# Binding the I91–K92 edge of a PemK/MazF-family toxin

## The surface and the starting binder

The surface in this lecture belongs to a bacterial type II toxin-antitoxin system toxin of the PemK/MazF family; the sequence used may be only one domain of it. The binder, a nanobody, covers a patch where greasy strand residues sit beside positively charged ones, with a short helical stretch at one side. Everything below, structures and outcomes alike, was computed; nothing was measured at the bench.

Target sequence: MSIYKQRDIVLVPFPFSDLSGRKVRPVLILSNDSYNQRSADVIVCGLTTNLKPTPYSIIIDVTDVEQVGTLRHRSKIKVDAIASLEQSILIKRIARLKASVFEQVLAMLYRLIEPSSN

Starting nanobody: QVQLQESGGGLVQAGGSLRLSCAASGGTSDIDIMGWFRQAPGKEREFVAASNLNNGYTYYADSVRGRFTISRDNAKNTVYLEMNSLKPEDTAVYYCAALVVVYTPGGYYSEFPFWGQGTQVTVSS

This is the structural model for those sequences.
Amino acid sequence: MSIYKQRDIVLVPFPFSDLSGRKVRPVLILSNDSYNQRSADVIVCGLTTNLKPTPYSIIIDVTDVEQVGTLRHRSKIKVDAIASLEQSILIKRIARLKASVFEQVLAMLYRLIEPSSN
Amino acid sequence: QVQLQESGGGLVQAGGSLRLSCAASGGTSDIDIMGWFRQAPGKEREFVAASNLNNGYTYYADSVRGRFTISRDNAKNTVYLEMNSLKPEDTAVYYCAALVVVYTPGGYYSEFPFWGQGTQVTVSS
Repeated sequence: MSIYKQRDIVLVPFPFSDLSGRKVRPVLILSNDSYNQRSADVIVCGLTTNLKPTPYSIIIDVTDVEQVGTLRHRSKIKVDAIASLEQSILIKRIARLKASVFEQVLAMLYRLIEPSSN
Repeated sequence: QVQLQESGGGLVQAGGSLRLSCAASGGTSDIDIMGWFRQAPGKEREFVAASNLNNGYTYYADSVRGRFTISRDNAKNTVYLEMNSLKPEDTAVYYCAALVVVYTPGGYYSEFPFWGQGTQVTVSS
């Protein structure tokens, strides 16, 4: 049974991190709690400390999360950097995005995937 | 500084069982993953089993799946390796390992491994 919830910010291994160094990345869980309990996977999007403005991204700071662990600096949520990850590779939850900020993520995700007008 | 204290190694007949223990102590207990590696003479150290202490997920090398079970003591940072149906090829020094993931300067989360001293397991035919 999954212990991970929607809006959790969790750490995952950086791809090939054991080959290139010991880096671990935060991701935001997008998938809802029902999905997370029924699937071996979660749907996520990436976070980065590179704050350069890009489309489909949201800058957050420590006041935008409910602290569980050590999210200690401003981050950029890359809403378009979506992936499906096996729950077995998740290391730990470090924060949970506040619901009001998560609504902004949902609005941005909808804009990303909605059909183009005209 | 994380210190790992192993116990339970020894000599056992083929088909027998052993239970290894590894307790973590020292300066910090923010250990995220604990597990076991082994090294036979003349071979490279290989992964055996691990447990994610945050979510309870367990991982096994194919060579031990179904025979070995990793478990933990919720009261302490302690993991156990129950080794059943032991074979002579399981003979090795078994090392406990712990992985701590922390925020480091430069804006990265980094893994820091810690290792035990090893305990000998010998399976006689």

Residues are numbered sequentially along each chain as shown, so the nanobody numbers follow no antibody scheme.

On the target, L11, V24, I91, K92 and I94 lie in strands, S88 in a helix, and I3, Y4, R22, K23, H73 and L90 in loops. In the starting model, CDR1 of the binder placed D32 against I91 and K92. CDR2 laid N52, N54, N55, Y57 and Y59 along the stretch from S88 to K92. CDR3 covered the rest, with V101, Y103, Y108, Y109, S110 and E111.

Each design below was compared with the incumbent, the best design so far, and replaced it only if predicted to bind better. Try to guess each outcome before reading on.

## CDR2 asparagines along L90, I91 and K92

The first design carried N54Y. In the starting binder, N54 hydrogen-bonded through its side chain to the backbone of target I91 and packed against K92. The N54Y variant was predicted to bind the target worse, and the incumbent stayed. The model gave no reliable placement for Y54. A likely reason is that tyrosine lacks the compact amide that served the I91 backbone.

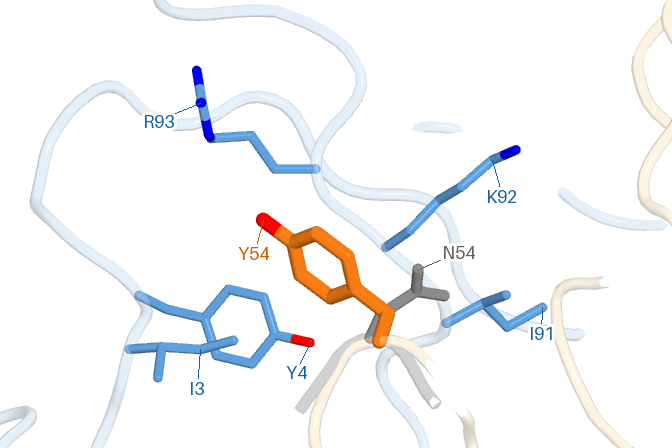
N54Y on the binder, with the old side chain in gray, the new one in orange and target residues I3, Y4, I91, K92 and R93 in blue. In every panel, a dashed line is a polar contact in that particular model; some don't hold up in repeat predictions, and the text doesn't count them.

The next design put a charge at the same place: N54R, replacing the same contacts with I91 and K92. Relative to the incumbent, N54R was predicted to weaken the association with the target, so it was dropped. R54 had no dependable position in the model. Besides losing the amide, it brought a positive charge close to K92, which probably repelled it.

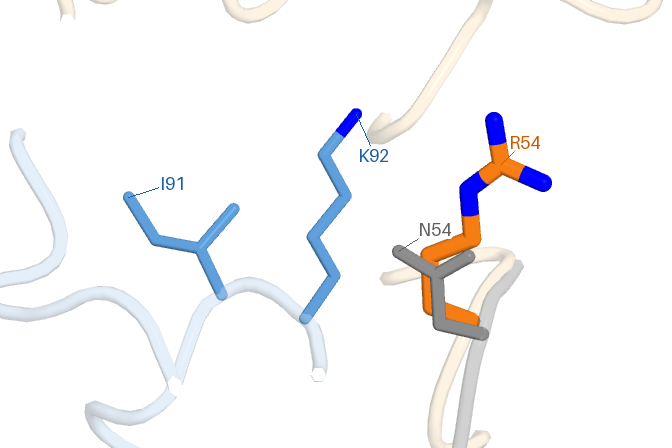
N54R on the binder, shown with target residues I91 and K92.

A double mutation followed, N52F with Y57H. N52 had hydrogen-bonded through its side chain to the backbone of L90 and I91, while Y57 had packed against S88. Introduced together, the two were predicted to impair binding severely, and the incumbent held. Neither new side chain was placed with confidence. Phenylalanine cannot make the hydrogen bonds of N52, which may explain much of the loss, but the pair leaves the shares unresolved.

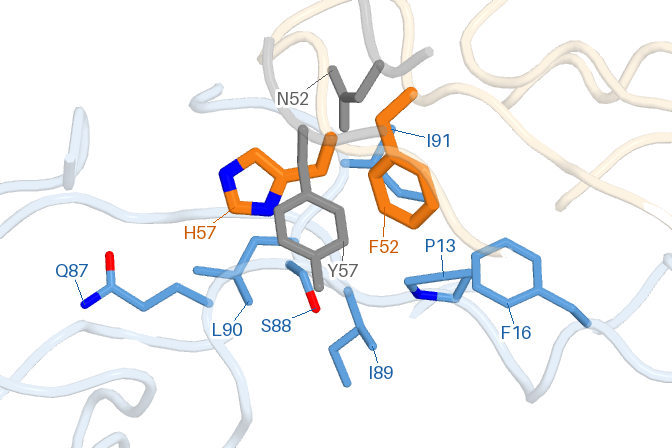
N52F and Y57H on the binder, shown with target residues P13, F16, Q87, S88, I89, L90 and I91.

## CDR3 over V24, and the CDR1 aspartate

Y109I came next. Y109 packed against L11, V24 and I94 of the target, and its backbone paired with that of V24. The Y109I form was predicted to grip the target about as tightly as the incumbent, which was kept. The binder shifted in the model: I109 lay against R22 and V24, while Y103 lost its packing on H73 and E111 its backbone pairing with R22. Isoleucine is still greasy, which may be why the change was tolerated.

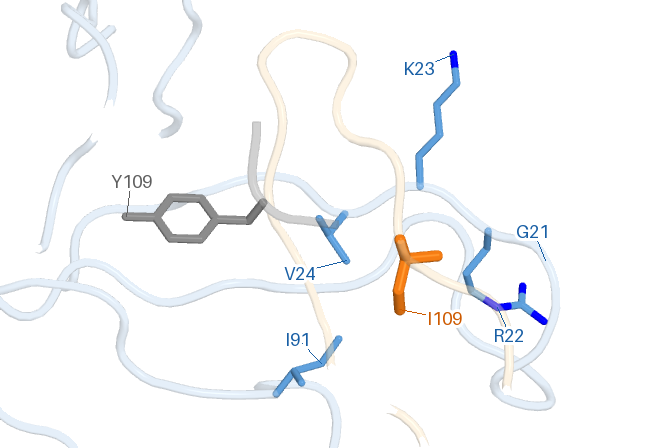
Y109I after the old binder was laid onto the new pose, shown with target residues G21, R22, K23, V24 and I91.

In CDR1, the next mutation was D32Y. D32 packed against I91 and K92 and formed a salt bridge with K92. Incorporating D32Y was predicted to reduce affinity greatly, and the design was set aside. Y32 could not be placed reliably. The probable reason is charge: tyrosine is neutral and cannot replace the salt bridge to K92.

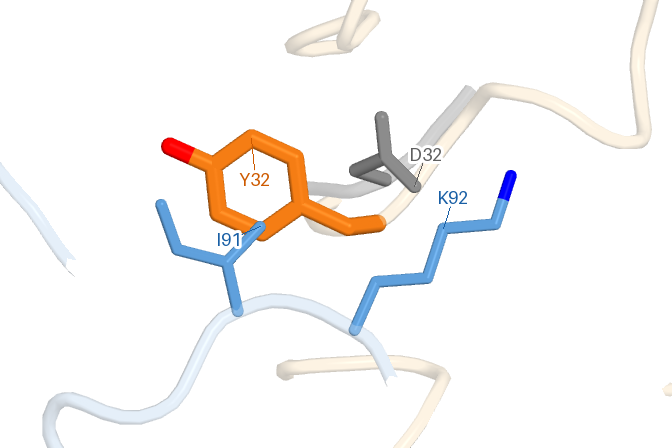
D32Y on the binder, shown with target residues I91 and K92.

Two CDR3 tyrosines then changed together, Y103N and Y109L. Y103 packed against H73 and hydrogen-bonded to it; Y109 made the L11, V24 and I94 contacts already described. The double variant was predicted to bind worse, leaving the incumbent in place. Neither N103 nor L109 had a trustworthy position. Asparagine offers far less surface than tyrosine to pack on H73, a plausible cost, though the pair cannot show which mutation mattered.

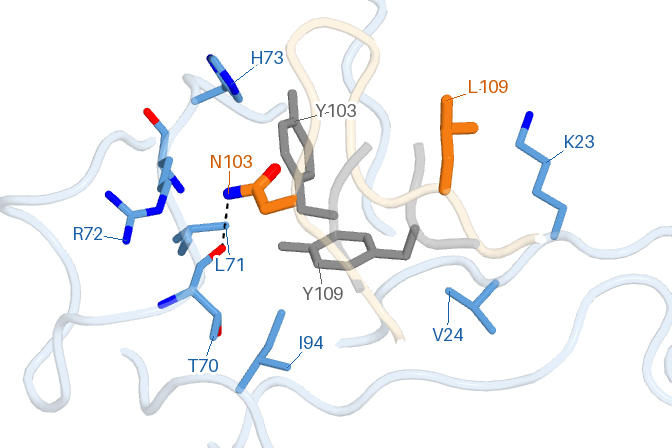
Y109L and Y103N on the binder, shown with target residues K23, V24, T70, L71, R72, H73 and I94.

## CDR1 position 33, beside I91

The next design carried I33Y, a change at a residue that had no lasting contact with the target. Relative to the incumbent, I33Y was predicted to strengthen the association, and it became the new incumbent. Y33 packed against I91, although Y109 and E111 lost their backbone pairings with V24 and R22. The larger aromatic side chain probably gained by covering greasy I91.

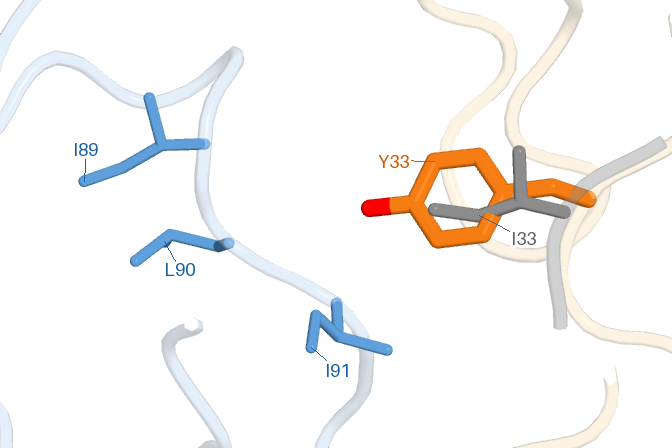
I33Y on the binder, shown with target residues I89, L90 and I91.

## CDR2 and CDR3 changed together

On the Y33 background, N52L was combined with Y103E. N52 still bonded to the L90 and I91 backbone, and Y103 now packed against R72 and H73 while hydrogen-bonding to H73. Introduced together, they were predicted to impair binding badly, and the incumbent remained. Neither replacement settled in the model. Leucine, like phenylalanine before it, cannot supply the hydrogen bonds of N52. Glutamate's negative charge might have been expected to suit R72, but any such benefit did not rescue the pair.

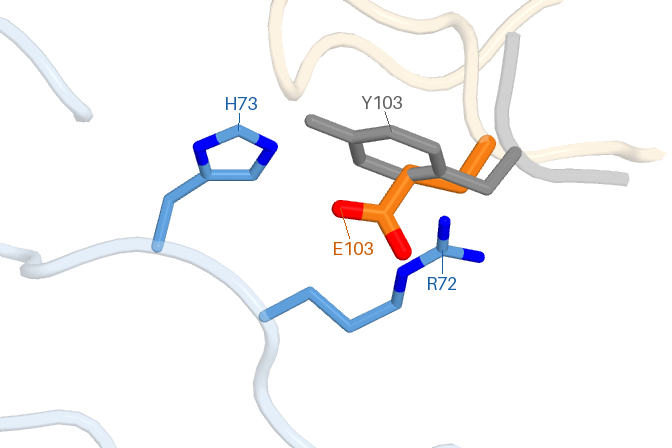
Y103E on the binder, shown with target residues R72 and H73.

Another pair was Y57N with S110V. Y57 packed against Q87 and S88; S110 had no lasting target contact in this incumbent. The double variant was predicted to grip the target far less tightly, so it was not carried forward. Neither new residue had a reliable position. Losing the ring of Y57 is a reasonable suspect, but S110V was not tested separately.

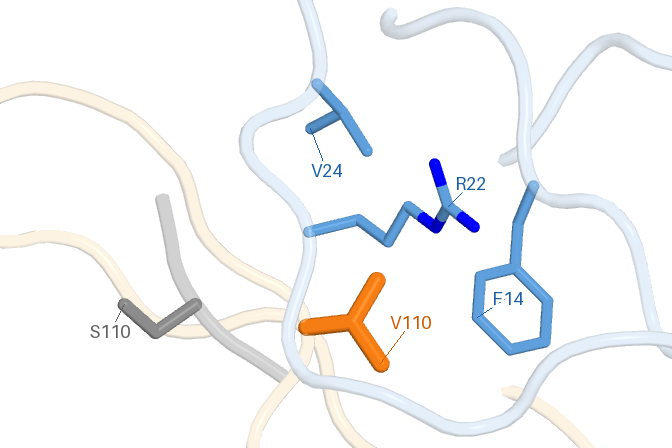
S110V on the binder, shown with target residues F14, R22 and V24.

## CDR3 position 111, between R22 and I91

E111L replaced an acidic residue that, in the incumbent, made only slight contact with R22. Incorporating E111L was predicted to boost affinity, and the leucine was carried forward. L111 packed against V24 and I91, and its backbone paired with that of R22. Y109 also recovered its backbone pairing with V24, while N55 gave up its packing on I3 and Y4. Leucine likely suits this spot because its greasy side chain matches V24 and I91.

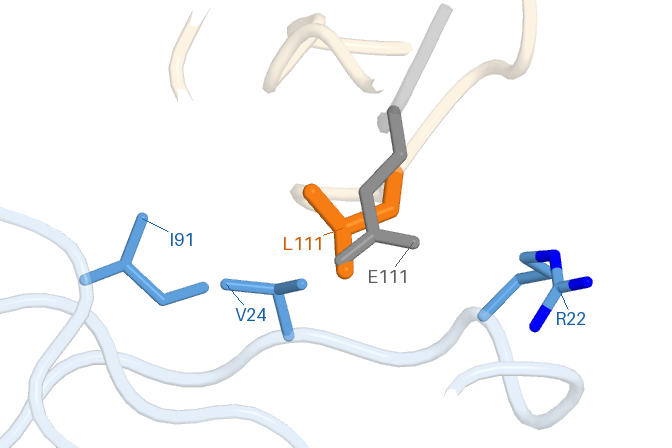
E111L on the binder, shown with target residues R22, V24 and I91.

## The CDR2 tyrosines near S88, and the CDR3 tip

Y57F removed only the hydroxyl from a tyrosine packed against Q87 and S88. The Y57F variant was predicted to bind about equally well, and the incumbent was kept. F57 rested on the same two residues, though L111 lost its packing on V24. The ring seems to do the work here, since the hydroxyl could be removed at little predicted cost.

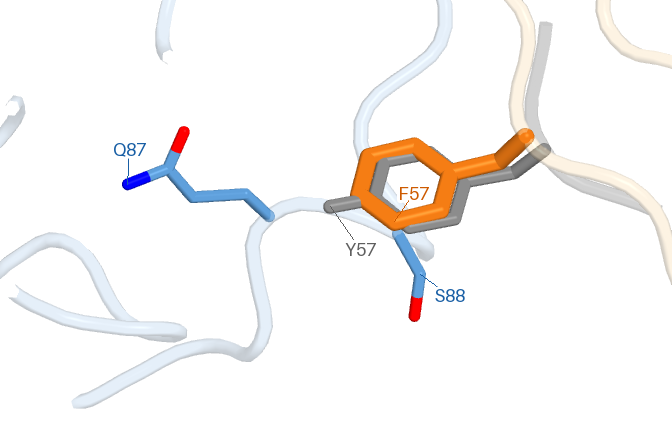
Y57F on the binder, shown with target residues Q87 and S88.

Y59H and G106P were then made together. Y59 packed against S88 and hydrogen-bonded to its backbone; G106, near the tip of CDR3, had no lasting contact. Relative to the incumbent, the pair was predicted to strengthen the association, and both mutations were carried forward. H59 kept both S88 contacts, P106 made slight contact with T49, and Y33 now also reached L19. Proline is stiffer than glycine and may have steadied the loop, but the credit cannot be divided.

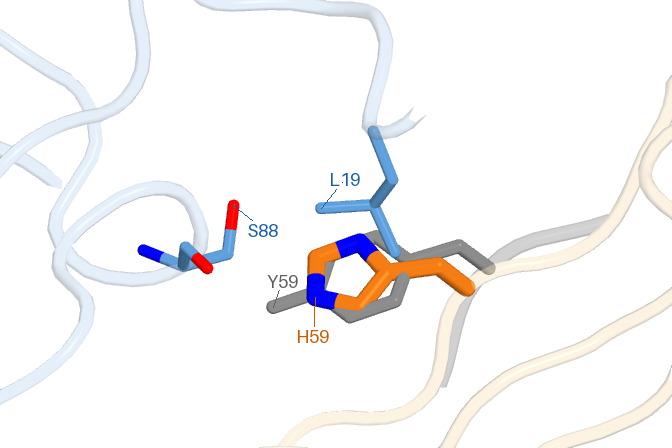
Y59H on the binder, shown with target residues L19 and S88.

The following design combined Y33W and Y57S. Y33 packed against L19 and I91, and Y57 against S88. Introduced together, they were predicted to impair binding, and the incumbent stayed. W33 covered L19, I89 and I91, but S57 made only slight contact with S88, and N55 lost its hydrogen bond to the L90 backbone. Serine's small side chain may have cost more than tryptophan gained, though neither was tried alone.

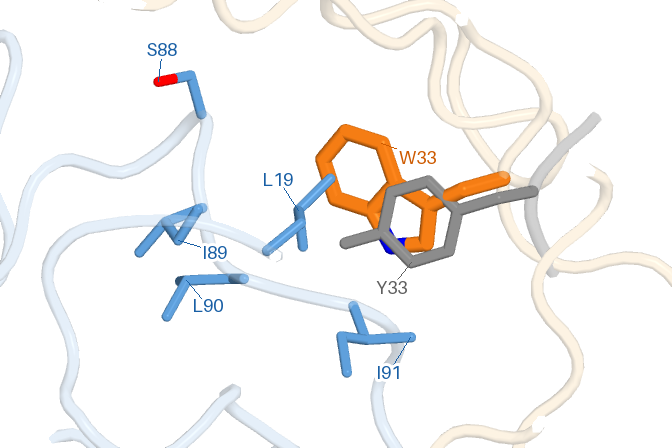
Y33W on the binder, shown with target residues L19, S88, I89, L90 and I91.

## The CDR3 tip, near T49 and H73

G107S added a small polar side chain where G107 made slight contact with T49 and H73. The G107S form was predicted to grip the target less tightly and was dropped. S107 actually packed against T49, so the contacts do not explain the loss. One possibility is that the loop needs glycine's flexibility.

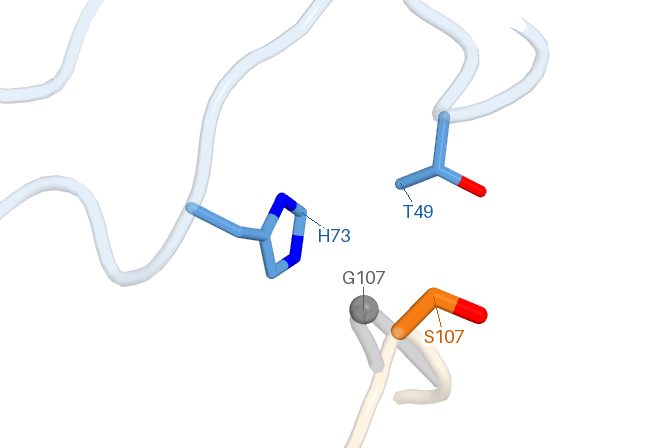
G107S on the binder, shown with target residues T49 and H73.

S110T came next, at a residue in slight contact with R22 and V24. Incorporating S110T was predicted to leave affinity about the same, and the incumbent was retained. T110 made the same slight contacts. The two side chains are similar in size and polarity, which fits the result.

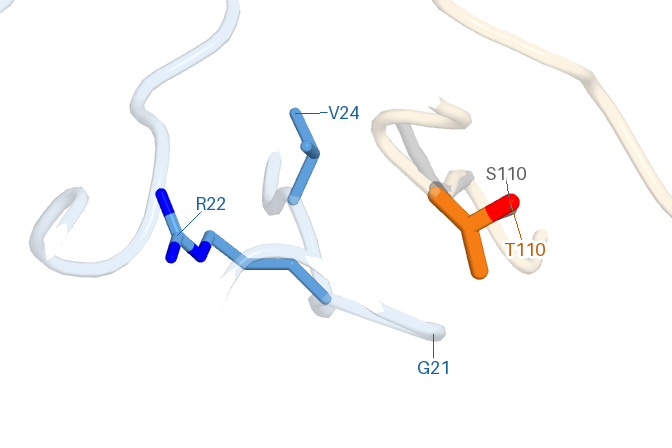
S110T on the binder, shown with target residues G21, R22 and V24.

## Returning to positions 33, 109, 52 and 54

Y33K was paired with Y109I. Y33 packed against L19 and I91, while Y109 covered L11, V24 and I94 and paired through its backbone with V24. The double variant was predicted to bind far worse, so the incumbent stood. Neither residue was placed with confidence. A charged lysine is poorly matched to greasy L19 and I91, a likely contributor, especially as Y109I alone had been roughly neutral in the starting binder.

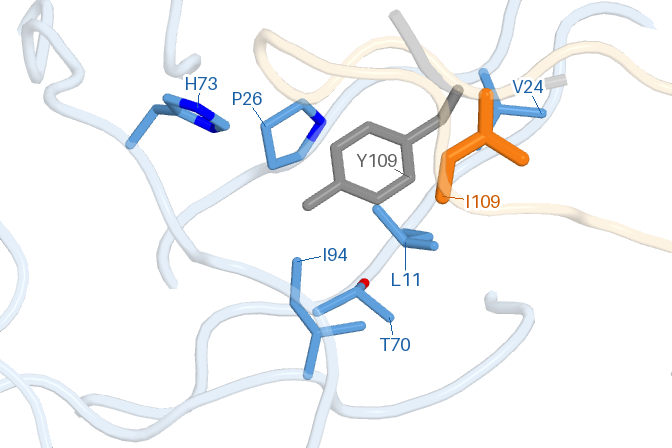
Y109I on the binder, shown with target residues L11, V24, P26, T70, H73 and I94.

N52I and N54Y were also combined. N52 hydrogen-bonded to the L90 and I91 backbone; N54 bonded to the I91 backbone and packed against K92. Relative to the incumbent, the pair was predicted to weaken the association greatly, and it was rejected. I52 packed against I89 and I91, and Y54 spread over I3, Y4, K92 and R93, yet D32 and Y33 both lost their packing on I91. The added packing apparently did not repay the lost hydrogen bonds.

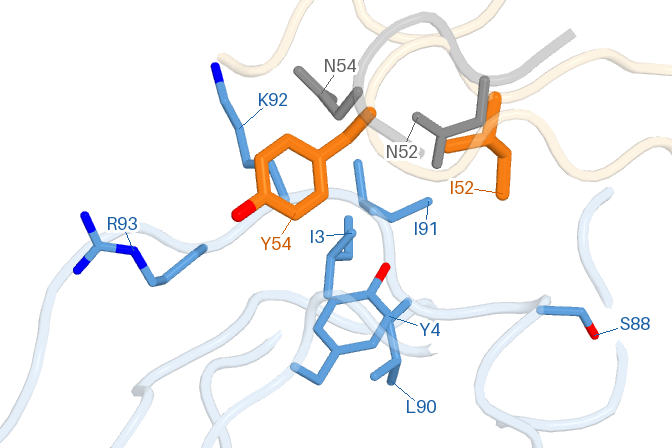
N54Y and N52I on the binder, shown with target residues I3, Y4, S88, L90, I91, K92 and R93.

G107T revisited the glycine in slight contact with T49 and H73. When introduced, G107T was predicted to impair binding, and the incumbent was kept. T107 retained only slight contact with T49. As with serine, a side chain here may cost the loop some flexibility.

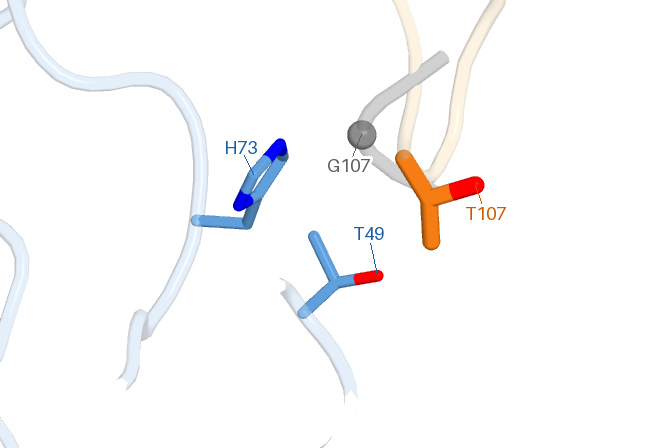
G107T on the binder, shown with target residues T49 and H73.

## The best design and what this target wants

The best design overall carried I33Y, E111L, Y59H and G106P, and was predicted to bind far better than the starting nanobody.

Final nanobody: QVQLQESGGGLVQAGGSLRLSCAASGGTSDIDYMGWFRQAPGKEREFVAASNLNNGYTHYADSVRGRFTISRDNAKNTVYLEMNSLKPEDTAVYYCAALVVVYTPPGYYSLFPFWGQGTQVTVSS

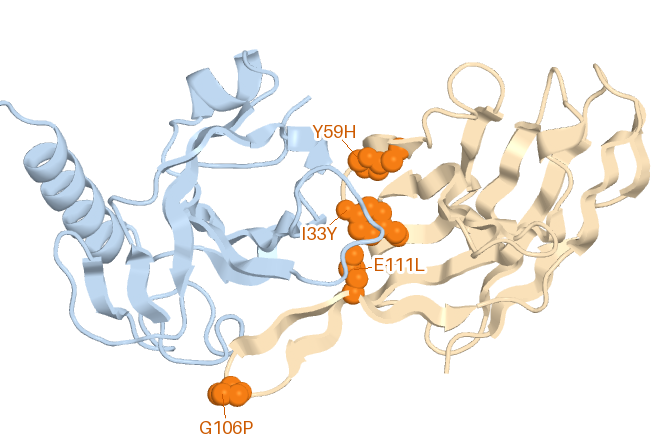
The whole final complex, with the target in pale blue, the binder in pale orange and the side chains that differ from the start as orange spheres.

The predictions favor a binder that treats I91 and K92 as the center of the site. Facing K92, they favor an acid at position 32. Along the L90 and I91 backbone, they favor asparagine at 52 and 54: every replacement tried there fared worse, although those at 52 always came with a second mutation.

Over the greasy patch, they favor tyrosine at 33, against L19 and I91, and leucine at 111, against V24 and I91. Lysine at 33 looks unwise, though it was tested only in a pair. Position 109 can apparently be tyrosine or isoleucine, at least in the starting binder.

Near S88, an aromatic ring at 57 is favored, with or without its hydroxyl; histidine, asparagine and serine appeared only in losing pairs. Histidine at 59 and proline at 106 did well together, so their separate merits are unknown. Tyrosine at 103, beside R72 and H73, is the cautious choice, since its replacements were never isolated. Glycine is favored at 107, while 110 accepts serine or threonine.

Above all, the predictions advise against trading the polar contacts with L90, I91 and K92 for bulk, and against placing positive charge beside K92.